The target is an XRE family transcriptional regulator.

Target sequence: MNSASELGATLQRTRKSHGLTQEQLAELAGISERTLRSIERGAGNPSIEAVLSVVEVLGLRIVVTE

Starting minibinder sequence: MNIEGLTKIERFLYEIKQAGEASPETTLYAELIKEEEERLAKTESPEEREEIKSIIRSLKSKFVQSMAKARKEKKEANQ

Modelled complex:
């Protein structure tokens, strides 16, 4: 499992914990439902903007360390 | 111009209300999102549009958190 898969799994768990469907979160984040499914599976090449939009709507933060 | 944004948030609030998971805060944030999206539709300056978009993203986060809180409280009340 790679980092994209780990991030996607975390986003999915957080979405479910908030009681959101993929359709609802995709609409709030301004992306297609297909794009959200790809993000949650860690598949494809979603833009960083799309990923960050999902992160922000869910009330999460991404931290970058050296 | 983003009429879909108004339809999307209103539809979402309706779904949450049907589930008994809308609080007064949830409703307030949905109204605020609608107002800011209307303002965005009337704003032409790219800098002002980005500021409004940032506000909308923050309001959407608060909307989601208020809904999640109300859902948790309903679930505990049904125990």
């Amino acid at each position: 499992m790679n980092s994209a898969s780990e991030l996607g799994a975390t986003l999915q768990r957080t979405r479910k914990s908030h009681g959101l469907t993929q359709e609802q979160l995709a609409e709030l984040a301004g992306i297609s439902e297909r794009t959200l499914r790809s993000i949650e599976r860690g598949a494809g090449n979603p833009s960083i903007e799309a990923v960050l939009s999902v992160v922000e709507v869910l009330g999460l933060r991404i931290v970058v360390t050296e | 111009m983003n009429i879909e944004g108004l339809t999307k948030i209103e539809r979402f609030l309706y779904e949450i209300k049907q589930a008994g998971e809308a609080s007064p805060e949830t409703t307030l944030y949905a109204e605020l999102i609608k107002e800011e999206e209307e303002r965005l539709a009337k704003t032409e300056s790219p800098e002002e549009r980005e500021e409004i978009k940032s506000i909308i993203r923050s309001l959407k986060s608060k909307f989601v958190q208020s809904m999640a809180k109300a859902r948790k409280e309903k679930k505990e009340a049904n125990q």

Every structure and binding change described here is a computational prediction, not an experimental observation.

Q: With the starting design as the reference, does the binder substitution pair Glu15Ser/Met67Thr give tighter, looser or the same binding?

A: Looser, by prediction. In the reference, binder Met67 lies against target His18 and Leu20, while binder Glu15 grazes target Gln24. The variant cannot be placed reliably, so its contacts are unknown. Threonine may be too short to replace methionine, but either substitution could be responsible.

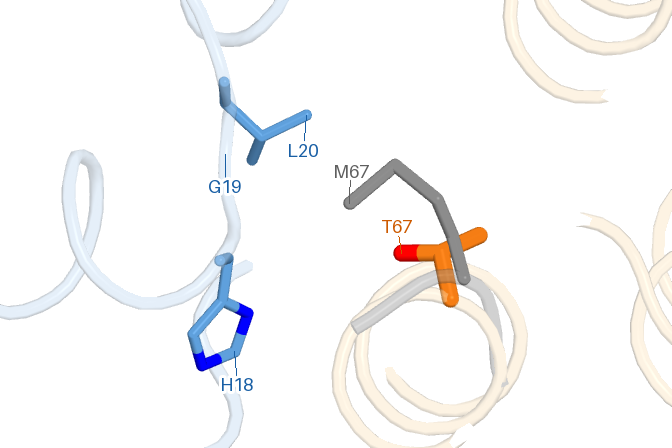
Met67Thr beside target His18, Gly19 and Leu20, with the old side chain gray, the new one orange and target residues blue. Throughout, dashed lines are the polar contacts of just the one model drawn; a bond that most other predictions lack is treated as absent in the text.

Q: How would Lys60Met/Ser61Arg change the binder's engagement with the target?

A: It is predicted to weaken engagement. Binder Lys60 and Ser61 hydrogen-bond to the backbone of target Leu28 and Glu56, respectively. No dependable pose emerges for the variant. Methionine's side chain cannot donate a hydrogen bond, and arginine may be too bulky for serine's place.

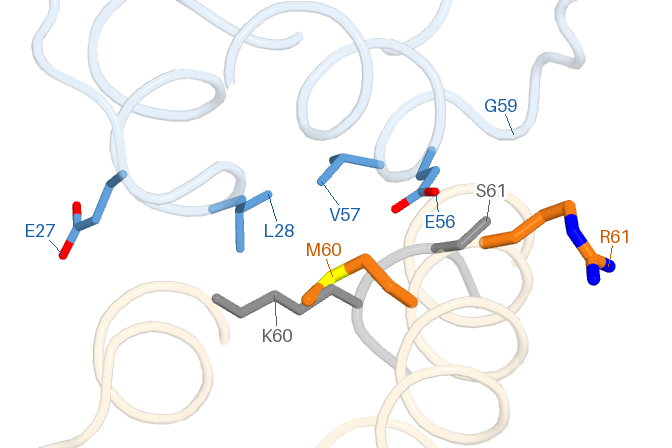
Lys60Met/Ser61Arg near target Leu28, Glu56 and Val57.

Q: How does the Ala68Arg variant bind compared with the reference?

A: More weakly, according to the model. Binder Ala68 rests its methyl group on target His18, and with arginine there the binder's placement becomes uncertain. A long, charged side chain probably suits this close contact poorly.

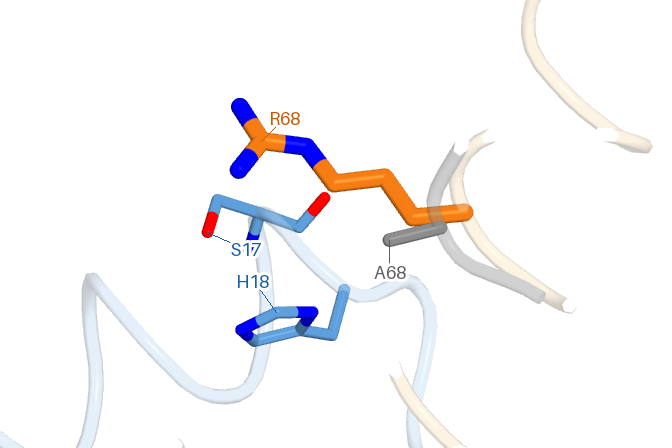
Ala68Arg beside target Ser17 and His18.

Q: What is the verdict on Lys60Phe/Ala68Ser: tighter, looser or the same?

A: Looser, in the prediction, and with no settled pose. Phenylalanine cannot keep lysine's hydrogen bond to the target Leu28 backbone, and serine adds a polar group where alanine meets target His18. This round does not separate the two effects.

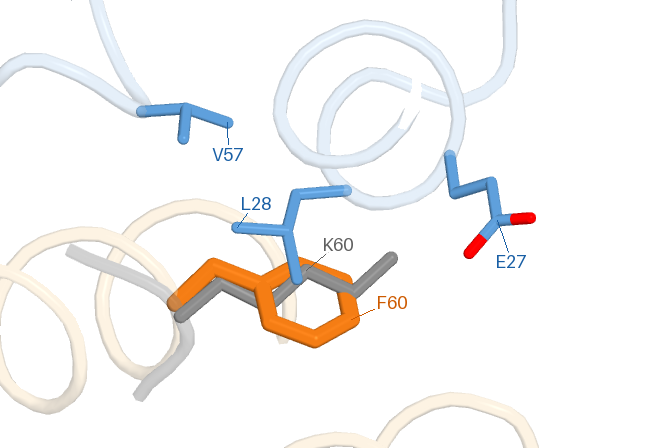
Lys60Phe with target Glu27, Leu28 and Val57.

Q: What would Ser61Ile do to engagement?

A: It greatly weakens predicted engagement. Binder Ser61 sits against target Val57 while hydrogen-bonding to the target Glu56 backbone. Isoleucine removes the hydroxyl and adds branched bulk. The variant has no trustworthy pose, but a reasonable inference is that so close an approach to the backbone needs a small, polar residue.

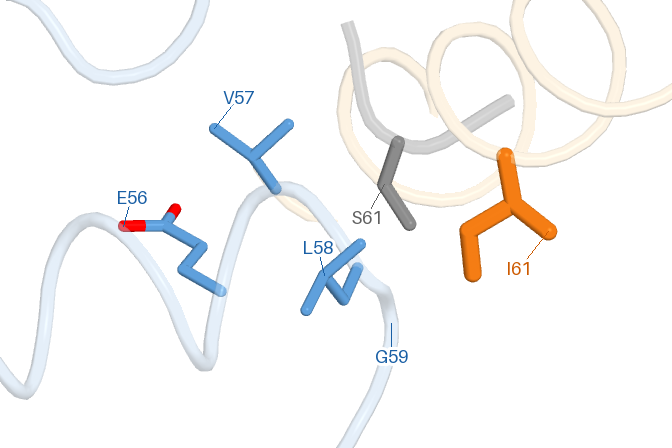
Ser61Ile beside target Glu56, Val57, Leu58 and Gly59.

Q: How does Glu15Asp/Val64Ala compare with the reference?

A: It is expected to bind more weakly. Binder Val64 covers target His18 and Leu20, and alanine offers less nonpolar surface for that job. Aspartate also shortens the binder's reach toward target Gln24. Either loss might matter, and the modelled complex is too uncertain to say which.

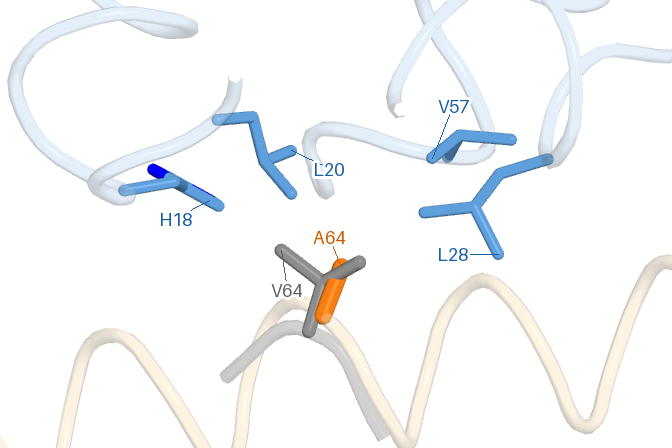
Val64Ala among target His18, Leu20, Leu28 and Val57.

Q: Is binding tighter, looser or the same with Glu15Leu/Lys60Ile?

A: Much looser, the model predicts. Two charged binder residues become hydrophobic, one beside target Gln24 and the other against target Leu28, and no clear pose results. Isoleucine may fit badly where lysine's flexible chain lies, though leucine next to a polar glutamine could also contribute.

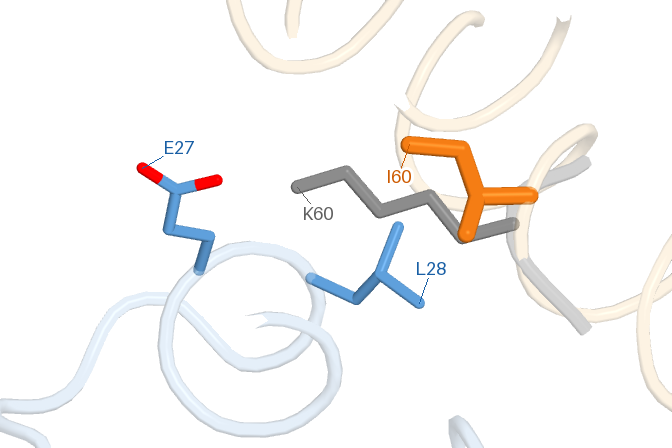
Lys60Ile beside target Glu27 and Leu28.

Q: How would Lys60Phe/Ser61Ile alter engagement?

A: It sharply weakens computed engagement. Both side chains that hydrogen-bond to the backbone of target Leu28 and Glu56 are replaced, and the variant finds no convincing placement. Ser61Ile alone already causes a large drop, so phenylalanine fails to rescue it, and its own cost remains unclear.

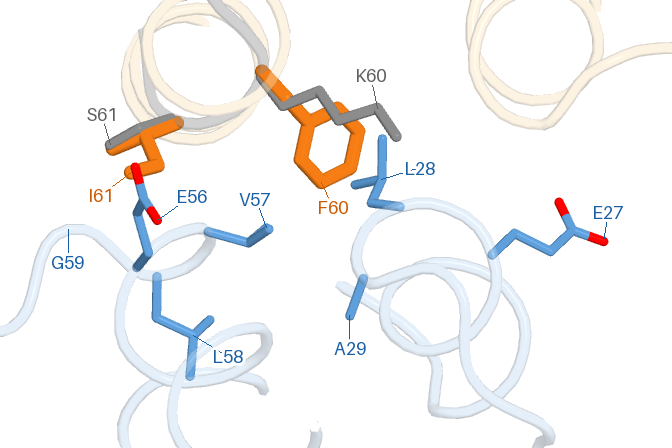
Lys60Phe/Ser61Ile, laid onto the reference pose, near target Leu28, Glu56 and Val57.

Q: Compared with the reference, how does Ala68Lys/Arg71Tyr bind?

A: Far more weakly, by prediction. In the reference, still the starting design, binder Ala68 touches target His18 and binder Arg71 lies on target Gly19. The new contacts cannot be assigned. Lysine may repeat arginine's trouble at position 68, and a rigid tyrosine ring may suit the target loop poorly.

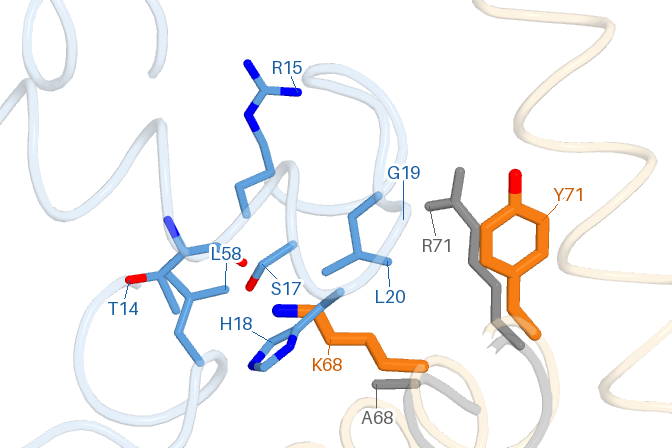
Ala68Lys/Arg71Tyr, superimposed on the reference pose, near target Ser17, His18 and Gly19.

Q: What is the verdict on Arg11Lys/Lys60Ala: tighter, looser or the same?

A: Tighter, in the model, and this variant becomes the reference. Binder Ala60 gives up the backbone hydrogen bond but nestles against both target Leu28 and Val57. Binder Arg11 only brushes target Glu27, and Lys11 has no lasting contact.

Elsewhere, binder Arg57 gains contact with target Ser53, while binder Phe12 loses target Leu28 and binder Arg71 loses target Gly19. Binder Glu37 also comes near the like-charged target Glu27. Perhaps alanine lets the helix settle in a way that methionine, phenylalanine and isoleucine do not, although position 60 is never changed alone.

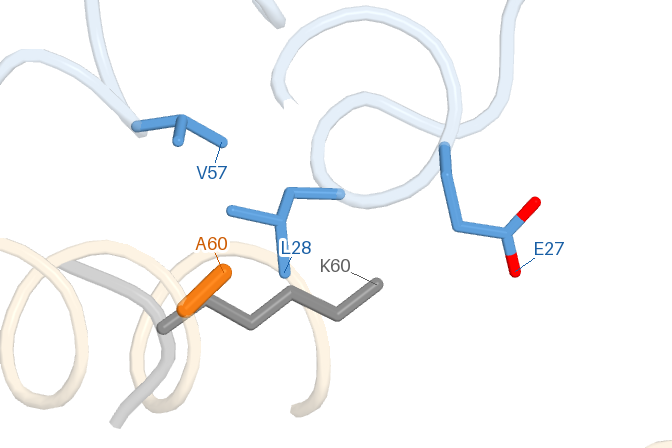
Lys60Ala with target Glu27, Leu28 and Val57.

Q: How would Ala68Val/Lys75Glu change engagement?

A: It strengthens predicted engagement, and both substitutions are carried forward. Binder Ala68 now only skims target His18, whereas Val68 packs against it. A compact nonpolar group plausibly fills that gap. Binder position 75 makes no steady contact before or after, but an effect of its charge reversal cannot be excluded.

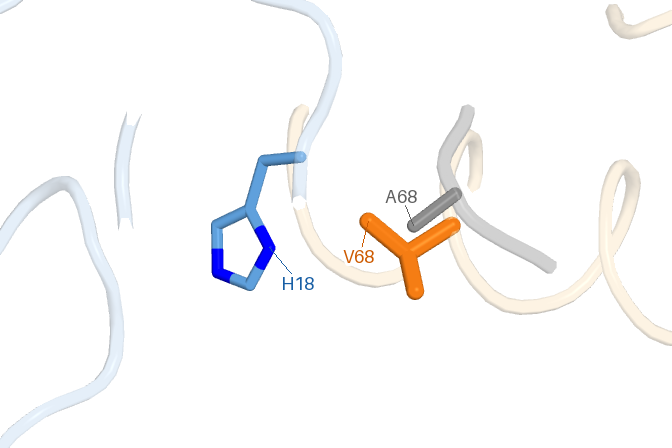
Ala68Val beside target His18.

Q: How does the Phe63Leu variant bind relative to the reference?

A: It is predicted to bind more weakly. Binder Phe63 lightly touches target Leu28, and leucine keeps no regular contact with the target, which suggests that the ring's reach matters. Binder Glu37 also ceases to sit near target Glu27, but any relief from repulsion apparently does not compensate.

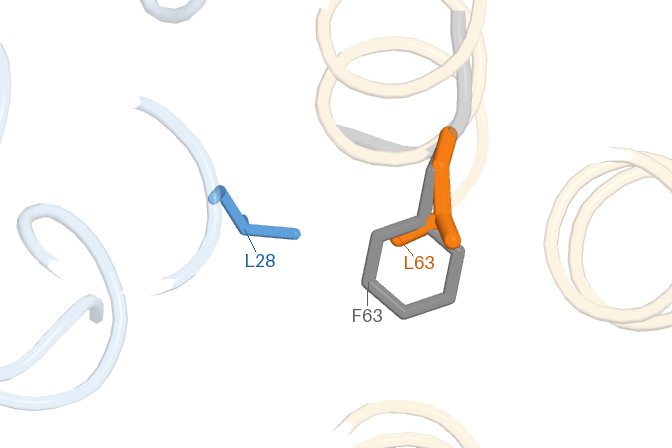
Phe63Leu near target Leu28.

Q: Does Phe63Ile/Val64Gln make binding tighter, looser or the same?

A: Much looser, as computed, with no reliable pose. Glutamine brings a polar amide to where binder Val64 meets target His18 and Leu20, and burying an amide without hydrogen-bond partners is costly. Losing the binder's Phe63 ring probably hurts too, as in the previous round.

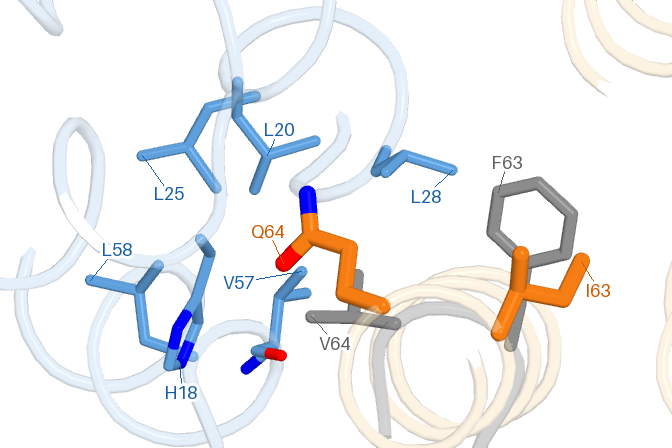
Phe63Ile/Val64Gln, laid onto the reference pose, near target His18, Leu20, Leu28 and Val57.

Q: What would Phe12Met do to engagement?

A: It strengthens modelled engagement and joins the reference. On the binder's first helix, Phe12 contacts target Leu20 and Gln24. Met12 leaves Leu20 and lies along target Gln24, Glu27 and Leu28. A flexible nonpolar chain may follow this helical surface better than a flat ring does.

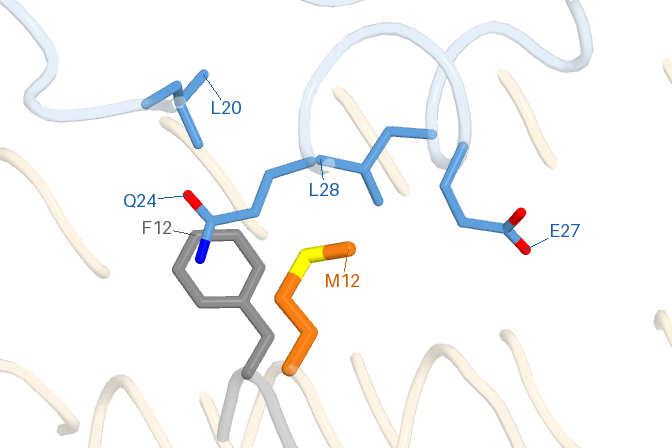
Phe12Met with target Leu20, Gln24, Glu27 and Leu28.

Q: How does Leu28Lys, at the binder's own position 28, compare with the reference?

A: It is expected to bind about as the reference does, and is not kept. This position is on the binder's second helix, and neither leucine nor lysine there makes a persistent target contact, which likely explains the indifference.

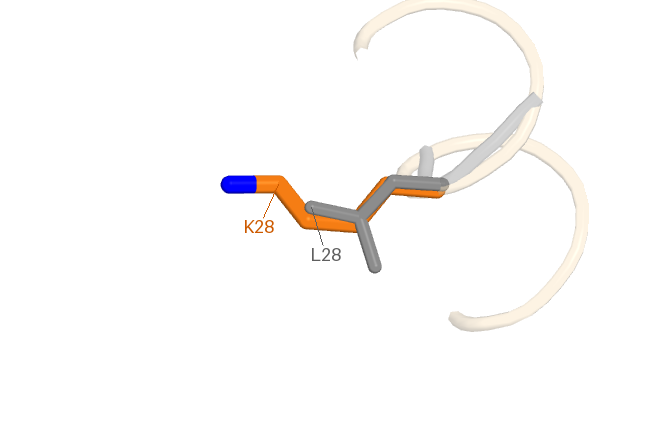
Binder Leu28Lys, with no target residue close enough to be drawn.

Q: What is the verdict on Met12Ile/Val64Ile: tighter, looser or the same?

A: About the same, by prediction, so the reference stands. Binder Ile12 keeps methionine's partners, target Gln24, Glu27 and Leu28. Binder Ile64 retains target His18 and Leu20 and adds Leu28 and Val57, and binder Arg57 also reaches target Val57. The contacts do not explain why this extra packing brings no gain.

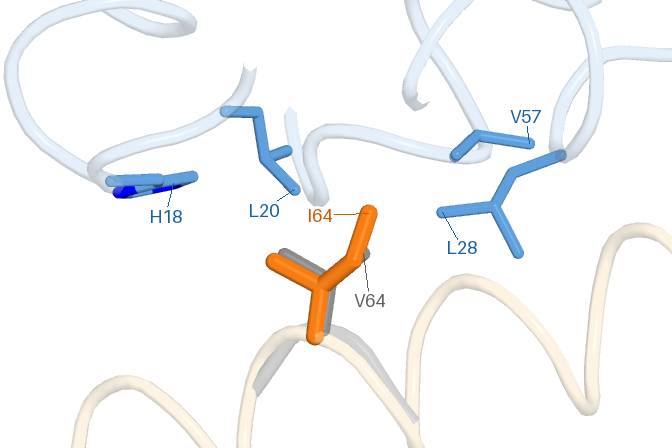
Val64Ile among target His18, Leu20, Leu28 and Val57.

The best design overall carries Arg11Lys/Phe12Met/Lys60Ala/Ala68Val/Lys75Glu. It is predicted to bind far better than the starting design, and its interface is modelled with confidence.

Final sequence: MNIEGLTKIEKMLYEIKQAGEASPETTLYAELIKEEEERLAKTESPEEREEIKSIIRSLASKFVQSMVKARKEKEEANQ

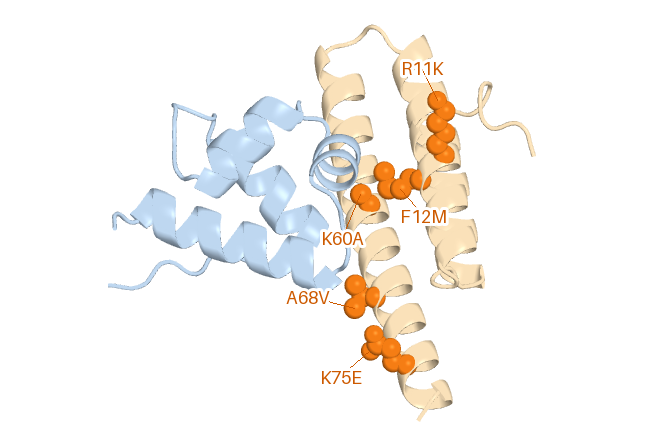
The whole final complex, with the target pale blue, the binder pale orange and the side chains that differ from the start as orange spheres.

For this target, the predictions favor a binder whose third helix lays nonpolar side chains across target His18, Leu20, Leu28 and Val57. That means a small alanine at binder position 60, phenylalanine at 63, valine or perhaps isoleucine at 64, methionine at 67 and a compact valine at 68. From the first helix, methionine at 12 is preferred to phenylalanine. Of these positions, only 12 and 63 have their preferred residue backed by a single substitution.

Polar contacts border this patch. Binder Ser61 hydrogen-bonds to the target Glu56 backbone, binder Arg71 to the backbone of target Ser17 and His18, and binder Glu15 to target Gln24. Binder Lys8 and Arg57 form salt bridges with target Glu27 and Glu56, respectively, though neither is tested by substitution.

The predictions most directly disfavor isoleucine at binder position 61, arginine at 68 and leucine at 63. Paired substitutions also suggest avoiding large hydrophobic residues at 60 and very small or polar ones at 64.